A tryptophan on a loop, with a hydrophobic strand on one side and an arginine on the other, was the landmark of this site. The target was an F-box/LRR-repeat protein from flowering plants (Mesangiospermae), possibly just one domain of it.

The target sequence: MFSRSPHLKRLVMPAWNRITKVGICNAIQRWQALESLTMPTIGHPPYIMEEIARSCKNFTELKIMGSFDQQFASAILQFLPKLKVLSLRCSKVSMDALQCLLNSMEYLEVLNISHCLLLVVAANGRKQVVHELDSQILERASRLREFHYCQSRLCVACQRMVVDEGIMRWYRYEDWFWRRDEVRSLDLQDYGKLFDVGCERLTSVD

The starting binder, a 72-residue minibinder: MPTLEALIDVYDLTEREKDLIRRKVREAMERADPDEYILVAQIARNFSITFAREGDGLYVEVNFDGPEFDED

Predicted structure:
């Protein structure tokens, strides 16, 4: 079974507050075959991405929750330009970061922004929630093998993101759902099963 | 197993906590069918580690169902 020390290729872990910067960086340095990381709550993404770039030459898949702004998108472009799969499910995402990904991530094949709180800076300088993706964004996303989004007044997860202003507190308690369901659905052949709900509620997932 | 040692060193754990994880993983491995592709080590009531083998690769999921995740 596991006595032959197989190489770690896919890791799903909580962003637990007991994770140390030194510990995760040292581990990534030892996991040179790592292809995929799922961390639903990432507090310090720039140093993790840089260490992955340095140590994990086959890395292609990142699944995270949290704040995703232009600086984060630029770091992915700089450190992980060959990334094929990015999931930002249930994240607070700036529209300029989304546009950056769609315009610049040449190798990206799968993008999941389901239940994200999408934000733009309005003319008055205030951040406004974007409730619908315009045709330009959808056209640029059409080059992706899979593009998943859900932004609906009828979806419980989308409603919670708007009400909580993108604060991920109750999604941290739902990490069980995300981790358990995502592990079973991280098979590449089954990516669509995880992301095919459109505007349907995800609470019906057993 | 080198992957497990690297993983438990990611976290700020006491040696007692690390030894518990090592013991529970060893016990799960001893009970597992040698041909099994999936191994679940139940460390505690709300804490488990799943190991899944695919070819020469290892997939690991750390499942921690505590409410302590939301401290910033």
């Amino acid at each position: 079974m596991f006595s032959r020390s197989p190489h770690l290729k896919r890791l799903v872990m909580p962003a637990w507050n007991r994770i140390t910067k030194v510990g995760i960086c040292n581990a990534i340095q030892r996991w040179q075959a790592l292809e995929s990381l799922t961390m639903p709550t990432i507090g310090h993404p720039p140093y993790i991405m840089e260490e992955i770039a340095r140590s994990c030459k086959n890395f292609t898949e990142l699944k995270i929750m949290g704040s995703f702004d232009q600086q984060f998108a630029s770091a992915i472009l700089q450190f992980l330009p060959k990334l094929k799969v990015l999931s930002l499910r249930c994240s607070k995402v700036s529209m300029d970061a989304l546009q950056c990904l769609l315009n610049s991530m040449e190798y990206l094949e799968v993008l999941n922004i389901s239940h994200c709180l999408l934000l733009v800076v309005a003319a008055n300088g205030r951040k406004q929630v974007v409730h619908e993706l315009d045709s330009q964004i959808l056209e640029r996303a059409s080059r992706l093998r899979e593009f998943h989004y859900c932004q609906s007044r009828l979806c419980v997860a989308c409603q919670r993101m708007v009400v909580d202003e993108g604060i991920m507190r109750w999604y941290r308690y739902e990490d069980w759902f995300w981790r358990r369901d995502e592990v079973r659905s991280l098979d590449l052949q089954d990516y669509g099963k995880l992301f095919d709900v459109g505007c349907e509620r995800l609470t019906s997932v057993d | 197993m080198p992957t497990l040692e690297a993983l438990i060193d990611v976290y700020d754990l006491t040696e007692r906590e690390k030894d518990l994880i090592r013991r529970k993983v060893r016990e799960a491995m001893e009970r597992a069918d040698p041909d099994e592709y999936i191994l679940v080590a139940q460390i505690a009531r709300n804490f488990s580690i799943t190991f899944a083998r695919e070819g020469d690769g290892l997939y690991v999921e750390v499942n921690f169902d505590g409410p302590e995740f939301d401290e910033d």

Everything I say about binding is a prediction drawn from computed structures, and nothing was measured.

At the outset, the binder's third strand paired with the target's backbone from His7 to Val12. Its first helix lay against the target's Ile24, Ala27 and Trp31, while binder Tyr11 and Phe64 met that tryptophan, Trp16. A script chose the edits, always making them on the best design so far, which I'll call the parent sequence. Every edit names a binder residue.

We began with p.Val60Ile/p.Phe64Leu, which according to the prediction bound better than the parent sequence. On the third strand, Ile60 kept valine's backbone hydrogen bonds and its contacts with the target's Leu8 and Leu11. Leu64 reached the target's Pro14 as well as Trp16. Either edit may have improved the hydrophobic fit, and both were carried forward.

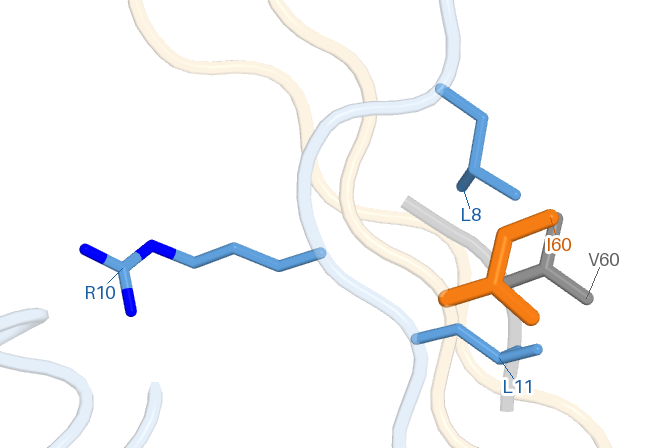
The p.Val60Ile edit beside target Leu8, Arg10 and Leu11, with the old side chain gray, the new one orange and target residues blue. The close-ups each come from a single predicted structure, whose polar contacts are dashed; the text follows the consensus of the predictions, so the two can differ.

Our model estimated that p.Val10Leu/p.Tyr59Phe diminished binding. In the first helix, Leu10 reached the target's Met13 and Trp31 but lost valine's hydrogen bonds to Thr20. Phe59 stayed against the target's Arg10, trading Lys9 for Leu186. Perhaps the longer leucine unseated the helix end. The parent sequence stayed.

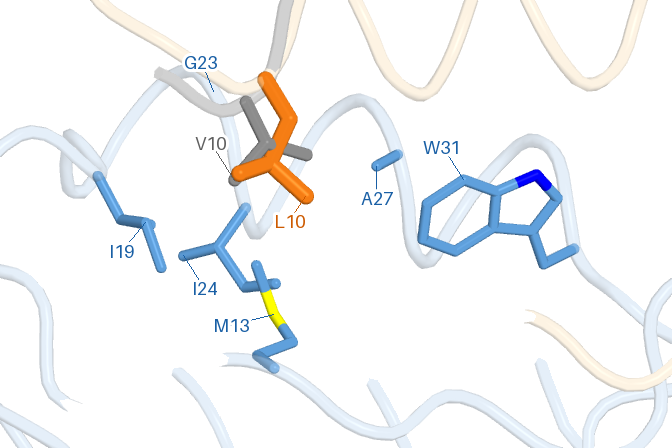
The p.Val10Leu edit among target Met13, Ile19, Ile24 and Trp31.

The mutant p.Leu13Phe/p.Leu39Asn/p.Ser48Arg/p.Gly66Val appeared to compromise modelled binding and was dropped. The binder shifted, Phe13 moved from the target's Trp16 to Arg18, Asn39 let go of Phe2, and Val66 only grazed Asn17. Arg48 gained a salt bridge to the target's Asp175 but sat near Arg179, whose like charge may have offset the gain.

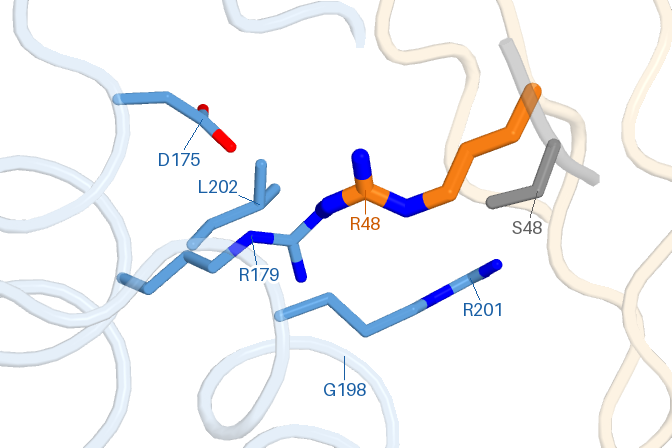
The p.Ser48Arg edit with target Asp175 and Arg179.

With p.Val62Gly/p.Leu64Asp, predicted binding was far worse than for the parent sequence, which was retained. Gly62 lost the backbone pairing with the target's Val12, and Asp64 left Pro14 and Trp16 for a salt bridge with Arg172 as the binder moved. A flexible glycine and a charge were probably poor substitutes for two hydrophobic strand residues.

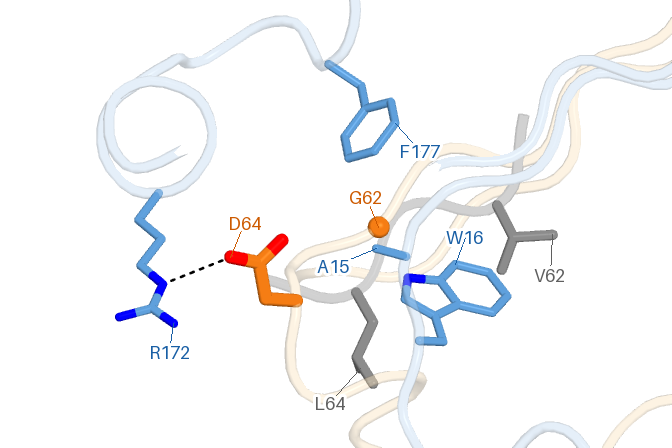
The p.Leu64Asp and p.Val62Gly edits near target Trp16, Arg172 and Phe177, with the old binder laid onto the new pose.

The model estimated a large drop in binding for p.Val10Leu/p.Arg45Glu/p.Ala52Glu/p.Asp56Asn, so it was set aside. Leu10 kept the bonds to the target's Thr20 this time, but lost Ile19 and Gly23 in a shifted pose. Neutral Asn56 gave up the salt bridge to the target's Lys9, Glu52 lost alanine's contact with Tyr191, and position 45 remained out of steady contact. The missing charge pair was one plausible cause.

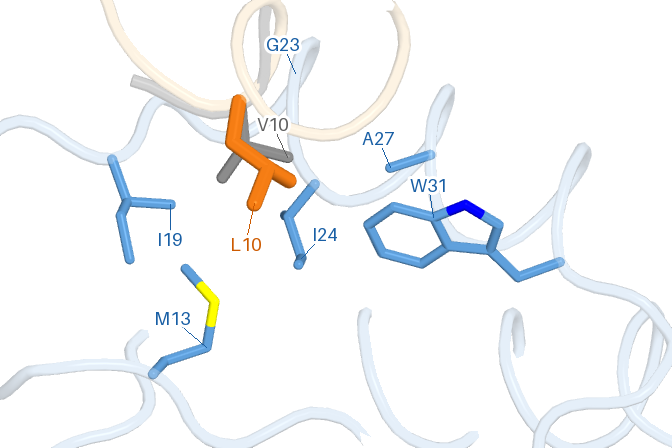
The p.Val10Leu edit with target Met13, Ile24, Ala27 and Trp31.

Next came p.Asp9Glu/p.Leu39Val/p.Asn63Ser/p.Asp65Thr, which appeared to boost computed binding and became the parent sequence. Val39 lost leucine's contact with the target's Phe2, while the other edited positions touched the target faintly at most, before and after. Binder Asp56 gained a backbone hydrogen bond to the target's His7, but the contacts offered no clear explanation.

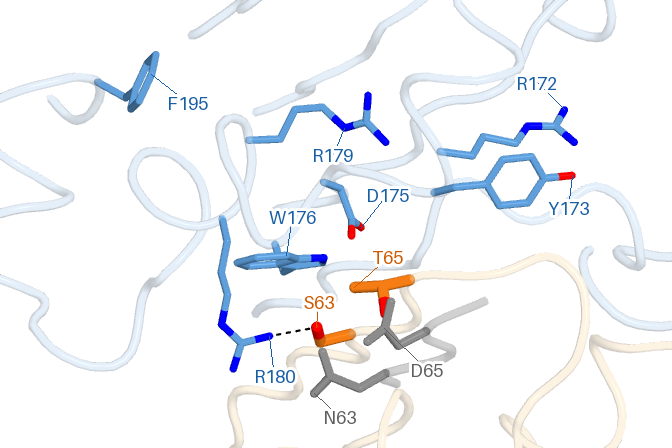
The p.Asp65Thr and p.Asn63Ser edits near target Tyr173, Asp175, Arg179 and Phe195.

According to the prediction, p.Glu17Asp/p.Thr50Ser/p.Phe51Tyr/p.Pro67Val bound far worse, and it was discarded. The shorter Asp17, in the second helix, lost the salt bridge to the target's Arg18. Tyr51 left the target's Phe2, Val67 lost a backbone hydrogen bond to Trp16, and Ser50 merely brushed Leu194. The binder also moved, and no single loss could be blamed.

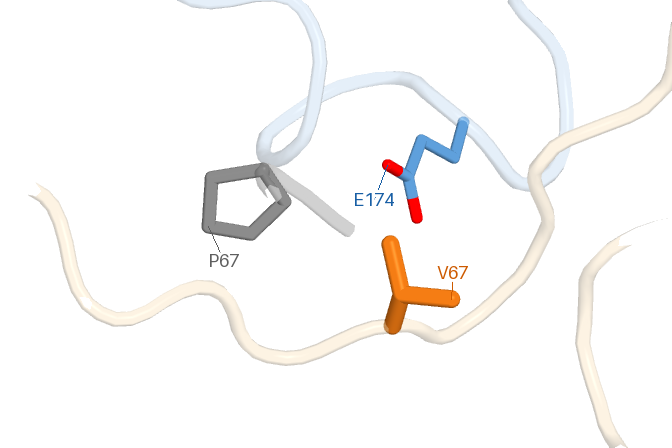
The p.Pro67Val edit near target Glu174, with the old binder laid onto the new pose.

Our model estimated that p.Leu7Ala/p.Tyr37Phe/p.Arg53Ile/p.Leu64Ile greatly diminished binding, leaving the parent sequence in place. It could not position this mutant reliably. Previously, Leu7 had met the target's Leu11 and Trp31, Arg53 its Met1, and Leu64 its Pro14 and Trp16, while Tyr37 had no steady partner. Trimming Leu7 may have removed hydrophobic support from the helix.

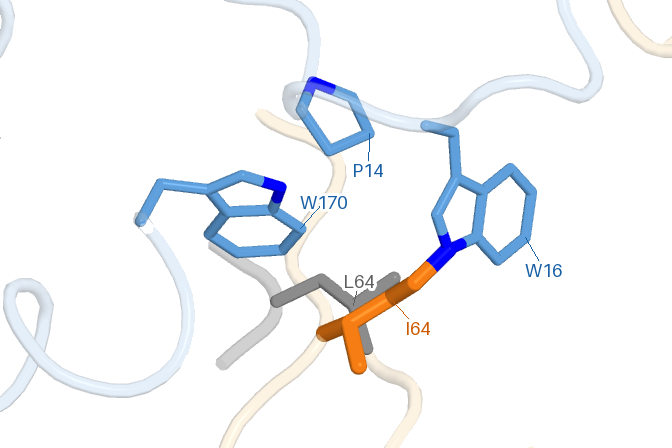
The p.Leu64Ile edit with target Pro14, Trp16 and Trp170.

The mutant p.Pro2Ala/p.Leu58Val/p.Tyr59His/p.Glu61Val appeared roughly neutral for predicted binding and was not adopted. Val58 kept the target's Pro6 and Leu8 and added Phe2, but lost its backbone bond to Arg10. His59 still lay against the target's Arg10, Val61 added Tyr191 to Val12, and Ala2 skimmed Ser5. The strand seemed to tolerate these changes, or gains and losses cancelled.

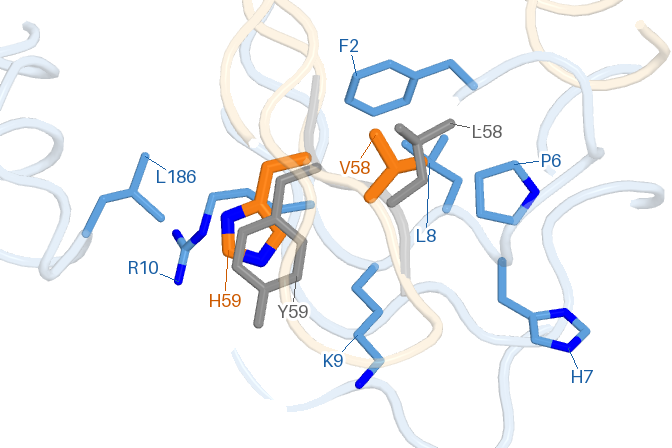
The p.Leu58Val and p.Tyr59His edits beside target Phe2, Pro6, Leu8, Arg10 and Leu186.

For p.Phe51Leu/p.Gly57Pro/p.Pro67Ala/p.Phe69Met, the prediction was far worse binding, and again the parent sequence stood. No trustworthy pose emerged. Phe51 had contacted the target's Phe2, and Pro67 and Phe69 its Trp16, so both ends of the site were affected. Proline, which lacks a backbone NH, may also have distorted the start of the pairing strand.

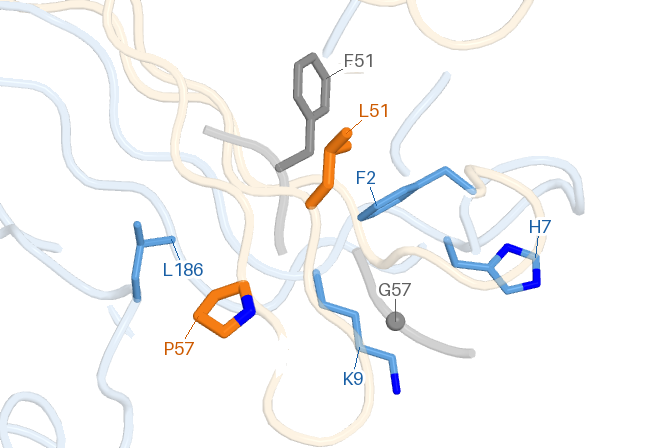
The p.Gly57Pro and p.Phe51Leu edits near target Phe2, His7 and Lys9, with the mutant laid onto the earlier design's pose.

The model estimated that p.Val39Pro/p.Leu58Asp sharply diminished binding, and it was rejected. Asp58 kept leucine's backbone hydrogen bonds and the target's Leu8, but lost Pro6 and put a charge on a hydrophobic patch. Position 39 had no steady contact either way, though proline could have strained the binder's first strand. Backbone pairing alone seemed insufficient.

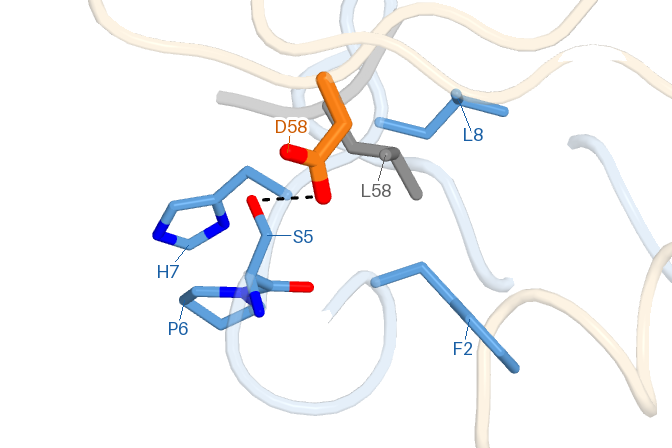
The p.Leu58Asp edit with target Phe2, Pro6, His7 and Leu8.

Then p.Asp12Gln/p.Leu58Phe appeared to compromise modelled binding severely, and was not kept. Gln12 preserved the hydrogen bonds to the target's Arg18 and added contact with Thr20, but removed a negative charge near that arginine. Phe58 spread onto the target's Phe2 and His7 and lost the backbone bond to Arg10. Val58 had lost that bond without evident cost, so the ring's bulk or the missing charge seemed likelier causes.

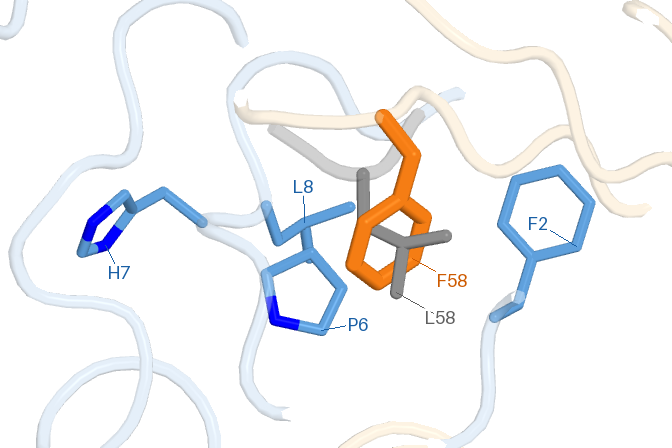
The p.Leu58Phe edit with target Phe2, Pro6, His7 and Leu8.

According to the prediction, p.Val10Leu/p.Asp56Gln/p.Tyr59Trp/p.Val62Trp bound far worse than the parent sequence, which remained. Its placement was too uncertain to read new contacts. Val10 had nestled by the target's Ile19 and Ile24, Tyr59 by Arg10 and Val62 by Pro14, so larger side chains may have crowded the interface. Gln56 also removed the charge facing the target's Lys9.

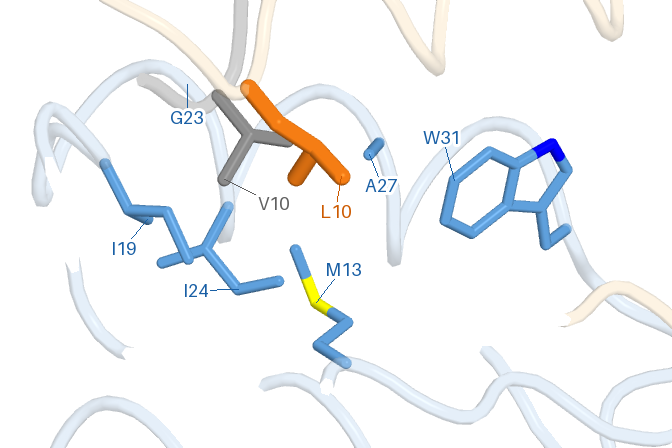
The p.Val10Leu edit near target Met13, Ile19, Gly23 and Ile24.

Our model estimated much weaker binding for p.Val10Gln/p.Ala52Met, which was also set aside. It yielded no dependable pose. Ala52 had no steady target contact in the parent sequence, whereas Val10 sat among the target's Met13, Ile19, Gly23 and Ile24. A long, polar glutamine was plausibly a poor fit there.

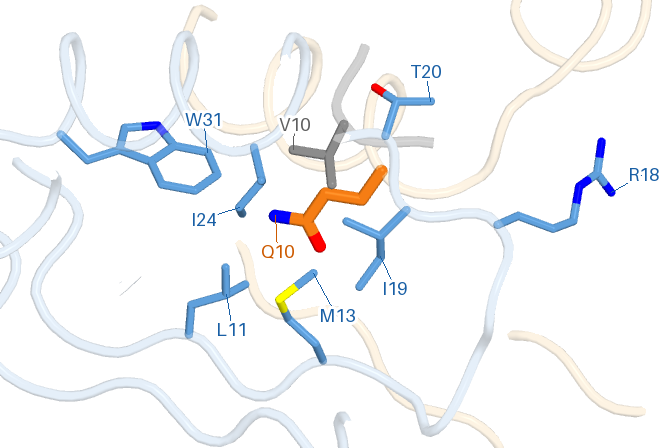
The p.Val10Gln edit near target Met13, Ile19, Thr20 and Ile24, with the mutant laid onto the earlier design's pose.

The pair p.Phe51Leu/p.Asp56Gly appeared to compromise computed binding heavily and went no further. Leu51 lost the target's Phe2, Gly56 lost both the salt bridge to Lys9 and the backbone bond to His7, and the binder shifted. Together these residues had probably anchored the target's N-terminal loop.

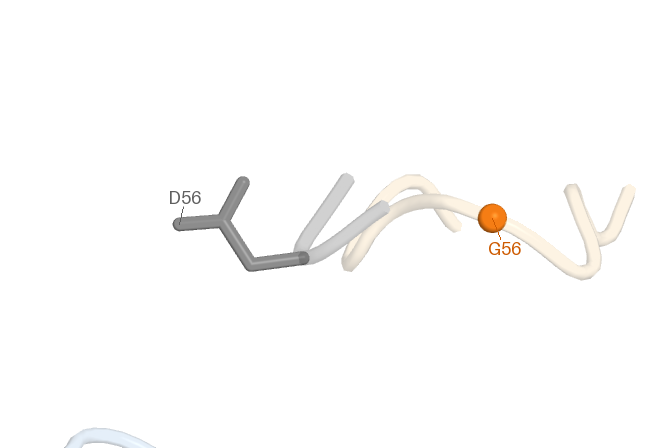
The p.Asp56Gly edit, with the old binder laid onto the new pose and no target residue near enough to draw.

With p.Val10Thr/p.Tyr11Phe, predicted binding was better than for the parent sequence, and both edits were kept. Thr10 retained the backbone pairing with the target's Thr20 and contacts with Gly23 and Ile24, though it released Met13 and Ile19. Phe11 held the target's Met13, Trp16 and Ile19, as tyrosine had. Threonine preserved valine's compact, branched shape, and losing the tyrosine hydroxyl may have suited this hydrophobic patch, but neither edit was tested alone.

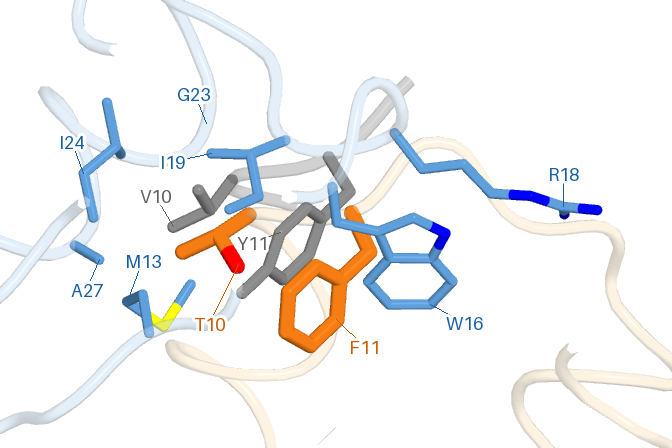
The p.Val10Thr and p.Tyr11Phe edits among target Met13, Trp16, Ile19, Gly23 and Ile24.

That mutant was the best overall, with a confidently modelled interface and far better predicted binding than the starting design. It carried p.Asp9Glu/p.Val10Thr/p.Tyr11Phe/p.Leu39Val/p.Val60Ile/p.Asn63Ser/p.Phe64Leu/p.Asp65Thr.

The final sequence: MPTLEALIETFDLTEREKDLIRRKVREAMERADPDEYIVVAQIARNFSITFAREGDGLYIEVSLTGPEFDED

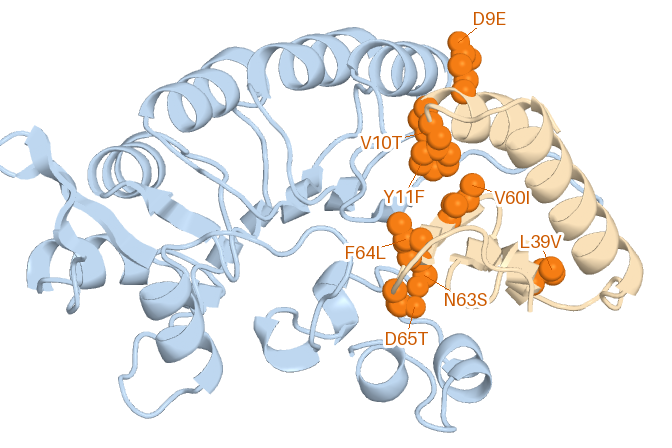
The whole final complex, with the target pale blue, the binder pale orange and side chains that differ from the start as orange spheres.

So what did this target want? Since edits always came in groups, each preference is an inference. The predictions favored a binder strand paired with the target from His7 to Val12, with medium-sized aliphatic side chains: leucine or valine at 58, isoleucine at 60, valine at 62 and leucine at 64. Around the target's Trp16 they favored hydrophobic cover from binder Phe11, Leu13, Leu64 and Phe69, with Leu7 against the target's Trp31 and Phe51 against its Phe2. Binder position 10 suited a compact, branched threonine or valine, and acidic residues were favored at 56, facing the target's Lys9, and at 12 and 17, by its Arg18.

The predictions argued against leucine or glutamine at binder position 10, aspartate or phenylalanine at 58, glycine or tryptophan at 62, and aspartate or even isoleucine at 64. They also disfavored prolines in the strands and replacing Phe51 or Asp56. New salt bridges at the edge of the site did not rescue predicted binding in mutants that had lost hydrophobic contacts at its core.